The target is an AMP-dependent synthetase/ligase domain-containing protein from Alphaproteobacteria.

Target sequence (its residues carry no prefix): MEGFLTLEPEIAQAMAYGDKRPHLVAVVVPDAEYAMDWAEANGKPKNFAKLLADPHFEDMIRAAVNRVNAKLSNIEKVRRFLIADAPFTVDNGLMTPTLKVKRHKIIDIYGERLEGLY

Starting antibody Fv (heavy chain H: and light chain L:, each numbered sequentially): VH: EVQLQQSGAEVVRSGASVKLSCTASGFSSTWDEMHWVKQRPEKGLEWIGWIDNDGEKDYVPKFQGKATMTADTSSNTAYLQLSSLTSEDTAVYYCNAVFLIDGTIMDYWGQGTLVTVSA VL: DIVMTQSQKFMSTSVGDRVSITCKASQNVRGYLAWYQQKPGQSPKLMIYSFSKRYTGVPDRFTGSGSGTDFTLTISNMQSEDLADYFCQQAKINTDTFGAGTKLELK

Computed backbone of the complex, before any changes:
């Protein structure tokens, strides 16, 4: 699932959540270059914090998630998502040097918000 | 001077378990990631999974339940346990350590451990 | 799953030649691709990461190139010590996959 999300040009990183649930939720990190190009093309500030508050930006990310969901069974779908406050990096301890995401560390930060999506 | 030393070759019965070790020596810090890779004769490389120095880990789905990775940071040693062995598990198993040293990725491999599963 | 395909299992070459080894991903891997070299009886060695960056100590005759799904490892001025198996690997998703390998042999 996460691999399918991160193949979409809008999404750089993702972690799916909700194993053994009727559906999944996710935390997603937008692709920074895509997000800045989108902001310019749509007359929006080239500022990540402002884009996170913009419902049109969220709709753009939702469109990417919906394209992935169209290929999946109901229990595999990401029904809801949140956009991460910042990218997952080596420096913030959420990613390894070979670009693996650290699931338990991400859950420590976003787990309550992810549970709130159910 | 720096090296990853893997435990010696194993001959084990079908249905048994085996625990392989990989010890990092000569490094100024602990590894950031330890990867395990399976290679059967005349076959390509199969990635098993990764474990970090905090116990974060992930497995390729086919190795879920077959492989268990653990680590002991006090001895700079990573372990791979293989359970319910079959002839398909006969292979060389490599450990591969990744370090981030002053912003540079350093990649080291152990010498490999041959596991032979007898009927 | 991302399937990595190396269509040439064997390649015949001579010292001094320019050799190109190809790798195709079943999906766009956004340049998260590595090349490994393995000689008989030895462990794999990292040669190229991030599709085009040479690992420490790798001679500049080794060049990685490509985009998206299609990647190439090129060896200019091939040397006898370059005779080995070469594997591509994707690292775009949390679970890596390897190609089946390409073996360089002398003509």
């Amino acid at each position: 699932m996460e691999g399918f999300l991160t193949l979409e040009p809008e999404i750089a990183q993702a972690m799916a959540y909700g194993d053994k649930r009727p559906h999944l939720v996710a935390v997603v990190v937008p692709d920074a270059e895509y997000a800045m190009d989108w902001a310019e093309a749509n007359g929006k500030p080239k500022n990540f914090a402002k884009l996170l508050a913009d419902p049109h930006f969220e709709d753009m990310i939702r469109a990417a998630v919906n394209r992935v969901n169209a290929k999946l069974s109901n229990i595999e779908k990401v029904r809801r998502f949140l956009i991460a406050d910042a990218p997952f990096t080596v420096d913030n301890g959420l990613m390894t040097p070979t670009l693996k995401v650290k699931r338990h560390k991400i859950i420590d930060i976003y787990g309550e918000r992810l549970e709130g999506l159910y | 001077e720096v090296q990853l030393q893997q435990s010696g070759a194993e001959v084990v019965r079908s249905g048994a378990s085996v625990k392989l070790s990989c010890t990092a020596s000569g490094f100024s810090s602990t590894w950031d990631e330890m990867h395990w890779v399976k290679q059967r004769p005349e076959k390509g490389l199969e990635w098993i999974g990764w474990i970090d120095n905090d116990g974060e880990k992930d497995y390729v789905p086919k190795f879920q339940g077959k492989a268990t990775m653990t680590a002991d940071t006090s001895s700079n040693t990573a372990y791979l346990q293989l359970s319910s062995l079959t002839s398909e598990d006969t292979a060389v198993y490599y450990c591969n350590a990744v370090f981030l040293i002053d912003g540079t990725i350093m990649d080291y491999w152990g010498q490999g451990t041959l596991v032979t599963v007898s009927a | 799953d991302i399937v990595m395909t190396q269509s040439q299992k064997f390649m015949s070459t001579s010292v001094g030649d320019r050799v190109s080894i190809t790798c195709k991903a079943s999906q766009n891997v956004r340049g998260y691709l590595a090349w490994y070299q393995q000689k008989p009886g030895q462990s794999p060695k990292l040669m190229i990461y991030s599709f085009s960056k040479r690992y420490t100590g790798v001679p500049d005759r080794f060049t990685g190139s490509g985009s998206g799904t299609d990647f190439t490892l090129t060896i200019s001025n091939m040397q006898s010590e370059d005779l080995a198996d070469y594997f591509c690997q994707q690292a775009k998703i949390n679970t890596d996959t390897f190609g089946a390998g390409t073996k360089l042999e002398l003509k």

Every structure and binding outcome here is a computed prediction, not a measurement.

With H:D32N + H:E33H + L:I93M, predicted affinity falls sharply, and the starting design remains the parent. In that parent, H:Glu33 hydrogen-bonds to Thr96 and Thr98, H:Asp32 rests against Pro97, and L:Ile93 against Gly3. The variant cannot be placed reliably on the target, so its contacts are unknown. Losing a carboxylate that accepts bonds from the threonines is a plausible cause, but the substitutions are not tested separately.

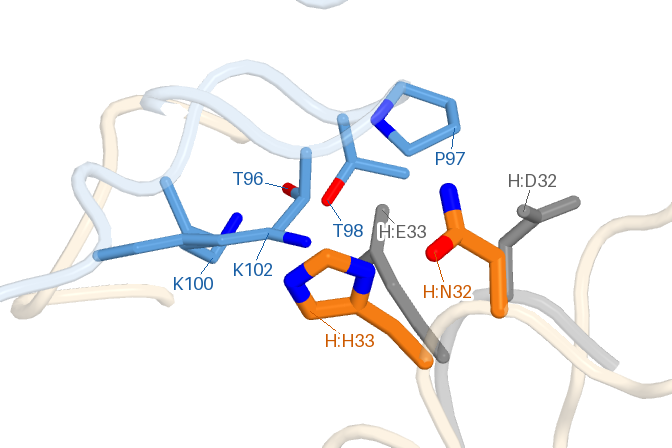
H:E33H and H:D32N are laid onto the parent's pose near Thr96, Pro97 and Thr98, with old side chains gray, new ones orange and target residues blue. In every panel, a dashed line is a polar contact in that particular model; the text counts only contacts that most of the models share.

After H:E33D + L:A91Y, the binder shows a predicted gain in affinity and becomes the parent. The shorter H:Asp33 gives up packing on Pro97 but keeps the threonine hydrogen bonds, and H:His35 now also bonds to Thr98. In CDR-L3, L:Ala91 only grazed Lys100, whereas L:Tyr91 lays its ring against Leu99. H:Leu100 also reaches Val90, though L:Asn94 loses its packing on Lys100. A closer polar fit and better hydrophobic cover may both contribute.

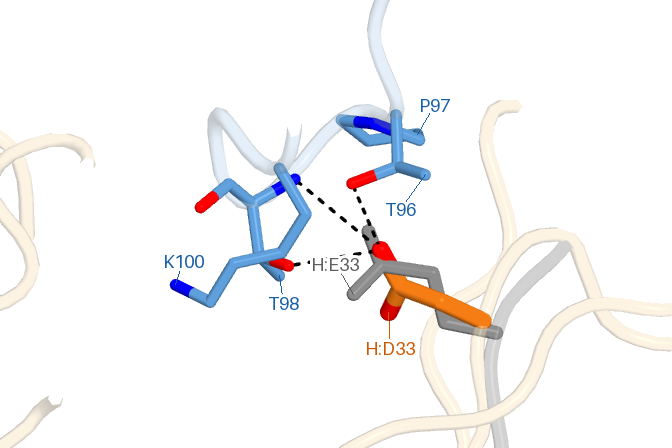
H:E33D is shown with Thr96, Pro97, Thr98 and Lys100.

H:W50Q + L:R30Y + L:Y91L yields a binder predicted to grip far less firmly, and the parent stays. L:Arg30 in CDR-L1 bonded to the backbone of Thr6, Glu8 and Ile11 and paired with Asp31. Tyrosine lacks its charge and array of hydrogen-bond donors, and merely brushes Pro9. H:Gln50 keeps the tryptophan's contact with Lys100 but not Thr96, and L:Leu91 hardly reaches Leu99. All three sites weaken, so the blame cannot be apportioned.

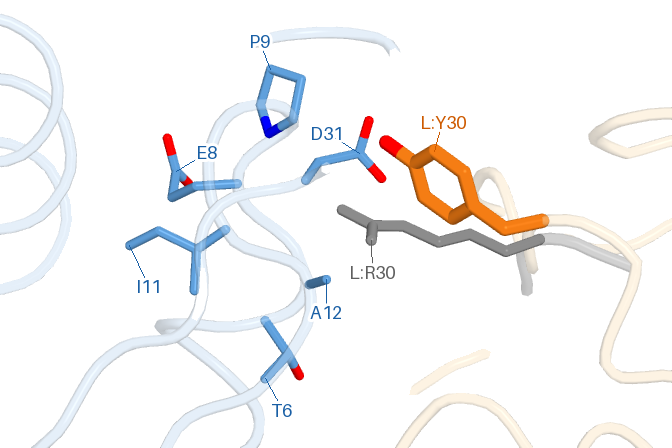
L:R30Y is shown with Thr6, Glu8, Pro9, Ile11 and Asp31.

With L:I93T + L:N94Q, modelled affinity rises, and this variant is the new parent. Both CDR-L3 positions had been making only glancing contacts. L:Gln94 now hydrogen-bonds to the backbone of Leu99 and Val101 and packs against Lys100 and Val101, probably helped by its extra methylene. L:Thr93 bonds to Lys100 through its own backbone, and L:Lys92 gains the backbone of Ala12, suggesting that the whole loop sits better.

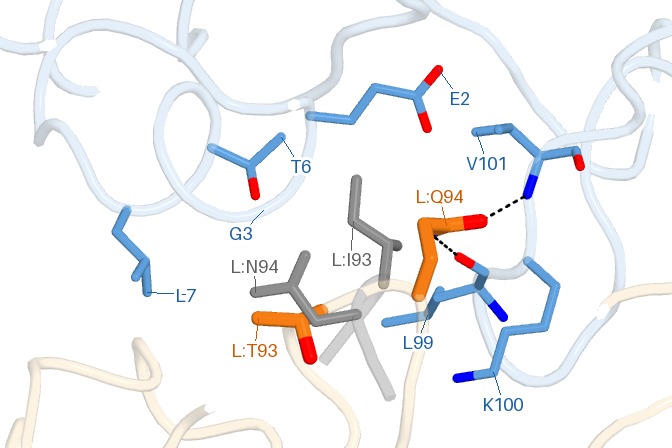
L:N94Q and L:I93T are shown with Thr6, Leu99, Lys100 and Val101.

After L:N28G + L:R30E + L:Q94N, the binder shows a large predicted loss in affinity, and the substitutions are dropped. L:Glu30 forfeits the arginine's backbone bonds, Pro9 packing and Asp31 salt bridge; an acid is probably ill suited to a site lined with carbonyls and a carboxylate. L:Asn94 only skims Leu99 through Val101, and L:Gly28 loses a faint contact with Leu7.

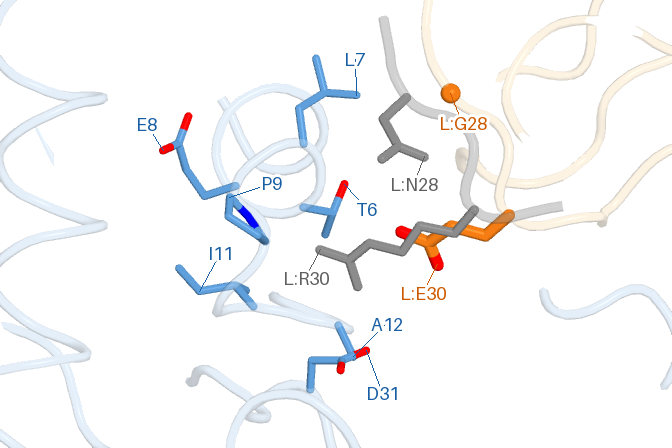
L:R30E and L:N28G are shown with Thr6, Leu7, Glu8, Ile11 and Asp31.

H:D52Y + L:Y32E yields a binder expected to hold the target less firmly, so the parent is kept. In CDR-H2, H:Tyr52 trades a salt bridge with Lys102 for packing on Thr96, Pro97 and Lys102, while H:Asp54 takes over the charge pairing. L:Glu32 largely loses the tyrosine's contact with Leu99, and L:Gln94 loses its bond to that residue's backbone. Since the salt bridge is replaced, putting a charge in place of a ring beside Leu99 seems the likelier cost.

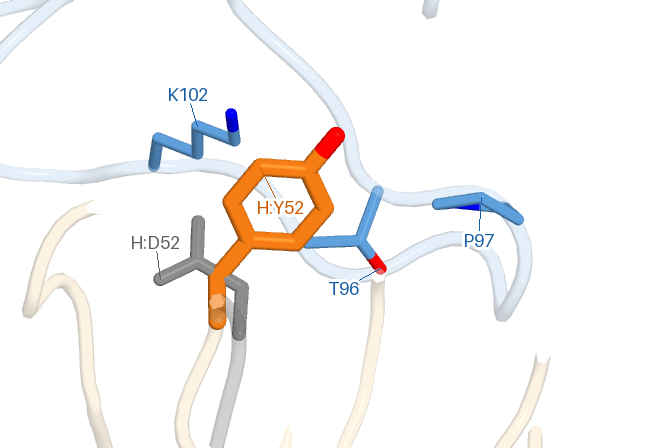
H:D52Y is shown with Thr96, Pro97 and Lys102.

With H:S28T + H:S29K + H:T104I, predicted affinity stays about where it was, and the parent is unchanged. None of these CDR-H1 and CDR-H3 positions touches the target consistently, before or after. Contacts shift elsewhere, including a lost bond from H:Asp33 to the Thr98 backbone, without evident net effect.

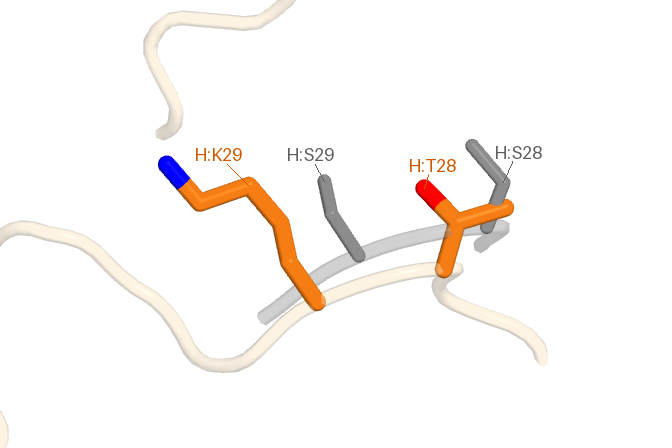
H:S28T and H:S29K are shown, with no target residue close enough to draw.

After H:D52S + H:L100F, the binder shows roughly the parent's computed affinity and is not adopted. H:Ser52 loses the Lys102 salt bridge, which H:Asp54 again picks up. In CDR-H3, H:Phe100 packs on Pro97 as well as Val90, while some backbone hydrogen bonds disappear elsewhere. H:Asp52 looks dispensable with another acid nearby, although the added packing could be masking a cost.

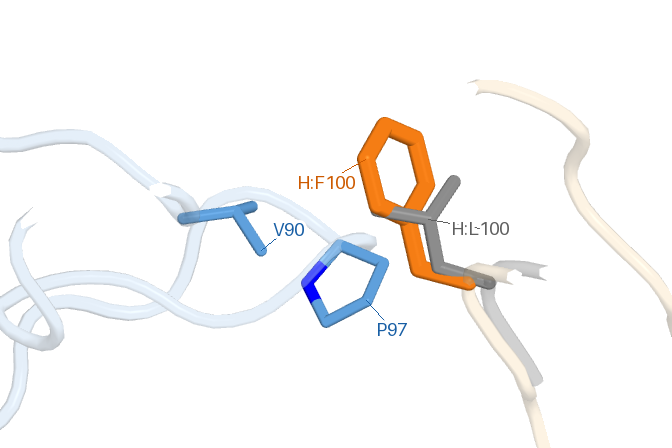
H:L100F is shown with Val90 and Pro97.

L:Y91G + L:D96N yields a binder predicted to grip less firmly, and the parent stands. Glycine has no side chain to cover Leu99, and L:Asn96 reduces the salt bridge with Lys100 to a hydrogen bond. Framework residue H:Trp47 also loses its packing on Lys100. The variant appears to loosen the hold on both of these neighboring target residues.

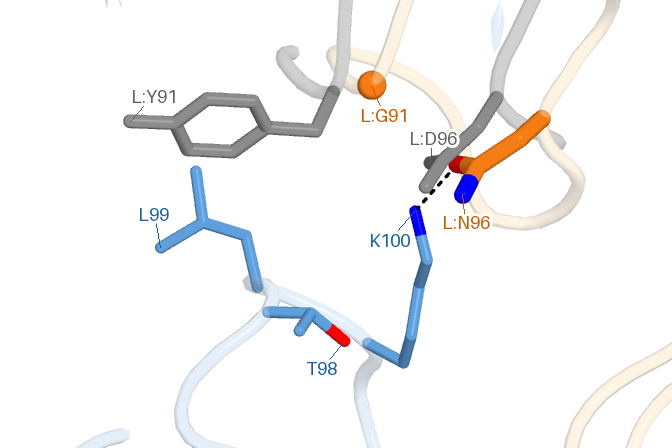
L:Y91G and L:D96N are shown with Thr98, Leu99 and Lys100.

With H:L100S + L:Y91D, predicted affinity drops steeply, and neither substitution is kept. H:Ser100 touches Pro97 but no longer Val90, and L:Asp91 scarcely meets Leu99. Both replace a large side chain with a small polar one against a hydrophobic surface. Placing a carboxylate there may add a desolvation penalty to the lost packing.

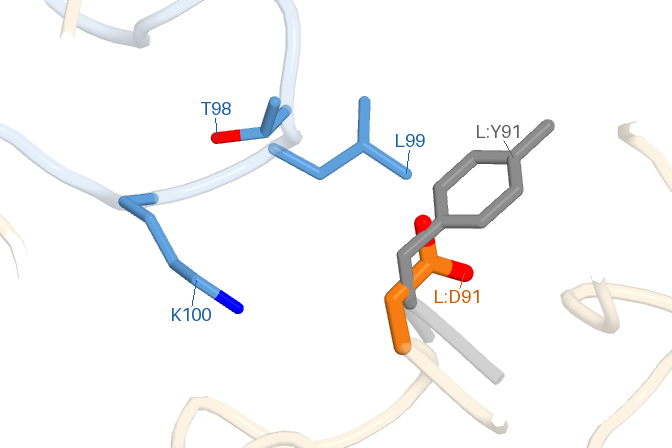
L:Y91D is shown with Thr98, Leu99 and Lys100.

After L:K92L + L:Q94N, the binder shows a modelled loss in affinity, leaving the parent in place. Leucine's side chain cannot donate the hydrogen bonds that L:Lys92 made to the backbone of Thr6 and Ala12. L:Asn94 keeps its packing and the Val101 bond here, but misses the Leu99 backbone. Fewer bonds to the target's main chain probably explain the loss.

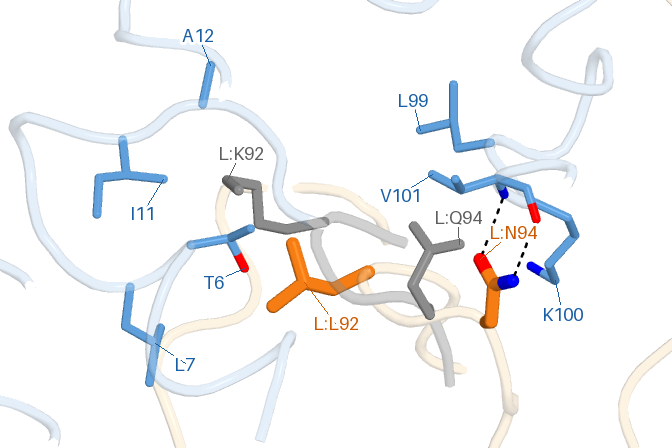
L:Q94N and L:K92L are shown with Thr6, Ala12, Leu99, Lys100 and Val101.

H:S28T + H:F99W + L:K92R yields a binder predicted to grip more firmly, and it becomes the parent. L:Arg92 keeps the lysine's bonds to the Thr6 and Ala12 backbone, adds Ile11, and packs on Thr6, as suits a broad guanidinium group with several donors. H:Asp33 loses its Thr98 backbone bond. Neither heavy-chain substitution makes steady target contact, so arginine is the likeliest contributor, though an indirect effect of H:Trp99 remains possible.

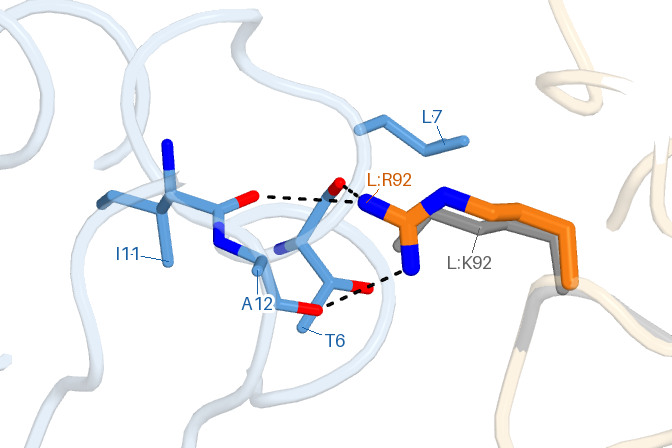
L:K92R is shown with Thr6, Leu7, Ile11 and Ala12.

With H:L100W + L:Q94V, expected affinity falls, and the parent is retained. H:Trp100 preserves the packing on Val90 and Pro97 and adds a hydrogen bond to the target's Asp91. L:Val94, short and nonpolar, gives up the glutamine's backbone bonds and packing along Leu99 through Val101. That loss, perhaps with H:Glu56 releasing the Lys105 backbone, seems to outweigh anything the tryptophan offers.

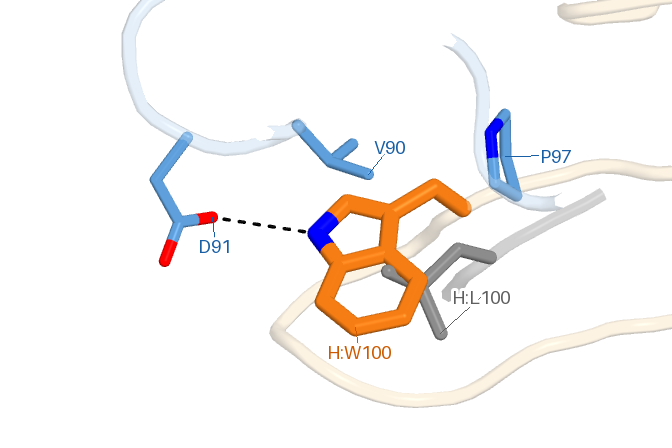
H:L100W is shown with the target's Val90, Asp91 and Pro97.

After H:S29K + H:G103D + L:T95I, the binder is predicted to be about level with the parent, and the substitutions are not carried forward. None of the three positions has a stable target contact in either form. H:Glu56 gains packing on Arg103 and L:Gln94 loses its Leu99 bond, with no clear net consequence.

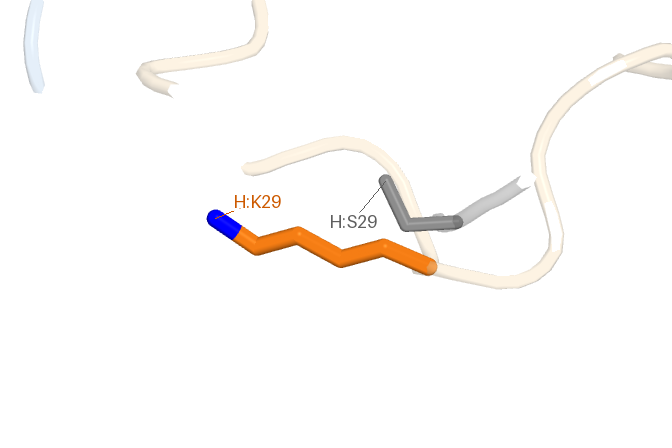
H:S29K is shown, with no target residue close enough to draw.

The best design overall carries H:S28T + H:E33D + H:F99W + L:A91Y + L:K92R + L:I93T + L:N94Q. It has a confidently modelled interface and is predicted to bind far better than the starting Fv.

Final sequence: VH: EVQLQQSGAEVVRSGASVKLSCTASGFTSTWDDMHWVKQRPEKGLEWIGWIDNDGEKDYVPKFQGKATMTADTSSNTAYLQLSSLTSEDTAVYYCNAVWLIDGTIMDYWGQGTLVTVSA VL: DIVMTQSQKFMSTSVGDRVSITCKASQNVRGYLAWYQQKPGQSPKLMIYSFSKRYTGVPDRFTGSGSGTDFTLTISNMQSEDLADYFCQQYRTQTDTFGAGTKLELK

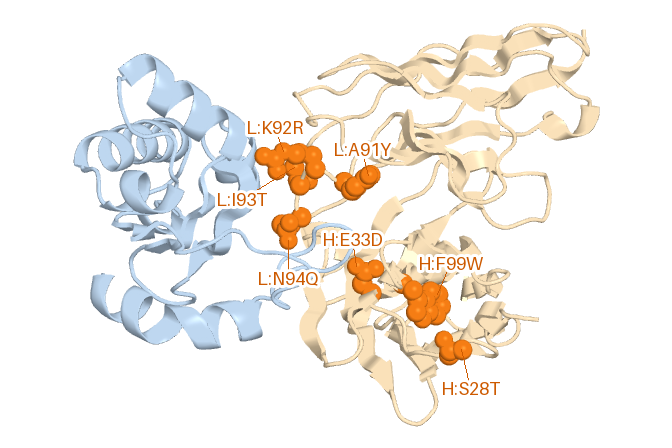
The whole final complex is shown with the target pale blue, the binder pale orange and side chains that differ from the start as orange spheres.

The predictions favor a binder that holds the Thr96 to Lys102 loop while also engaging the backbone between Thr6 and Ala12. Because substitutions were always tested in groups, each positional preference is an inference.

Along the loop, they favor an acid at H:33, with aspartate and H:His35 bonding to Thr98, and tyrosines at L:32 and L:91 covering Leu99. Glutamine at L:94 has the length and polarity to reach the backbone of both Leu99 and Val101, with L:Thr93 alongside. Lys100 is met by the charge of L:Asp96 and the rings of H:Trp47 and H:Trp50. H:100 suits a sizeable hydrophobic side chain against Val90 and Pro97. The CDR-H2 acids engage Lys102 through Lys105, though H:Asp52 appears replaceable, and H:Asp54 and H:Glu56 were never varied.

Near the target's N-terminus, the models favor arginines at L:30 and L:92, which donate hydrogen bonds to the backbone, with L:Arg30 also pairing with Asp31.

They disfavor removing those positive donors, putting acids or smaller side chains in place of the tyrosines beside Leu99, shortening L:94, and neutralizing H:33 or L:96. Variants confined to positions without target contact bring no predicted gain.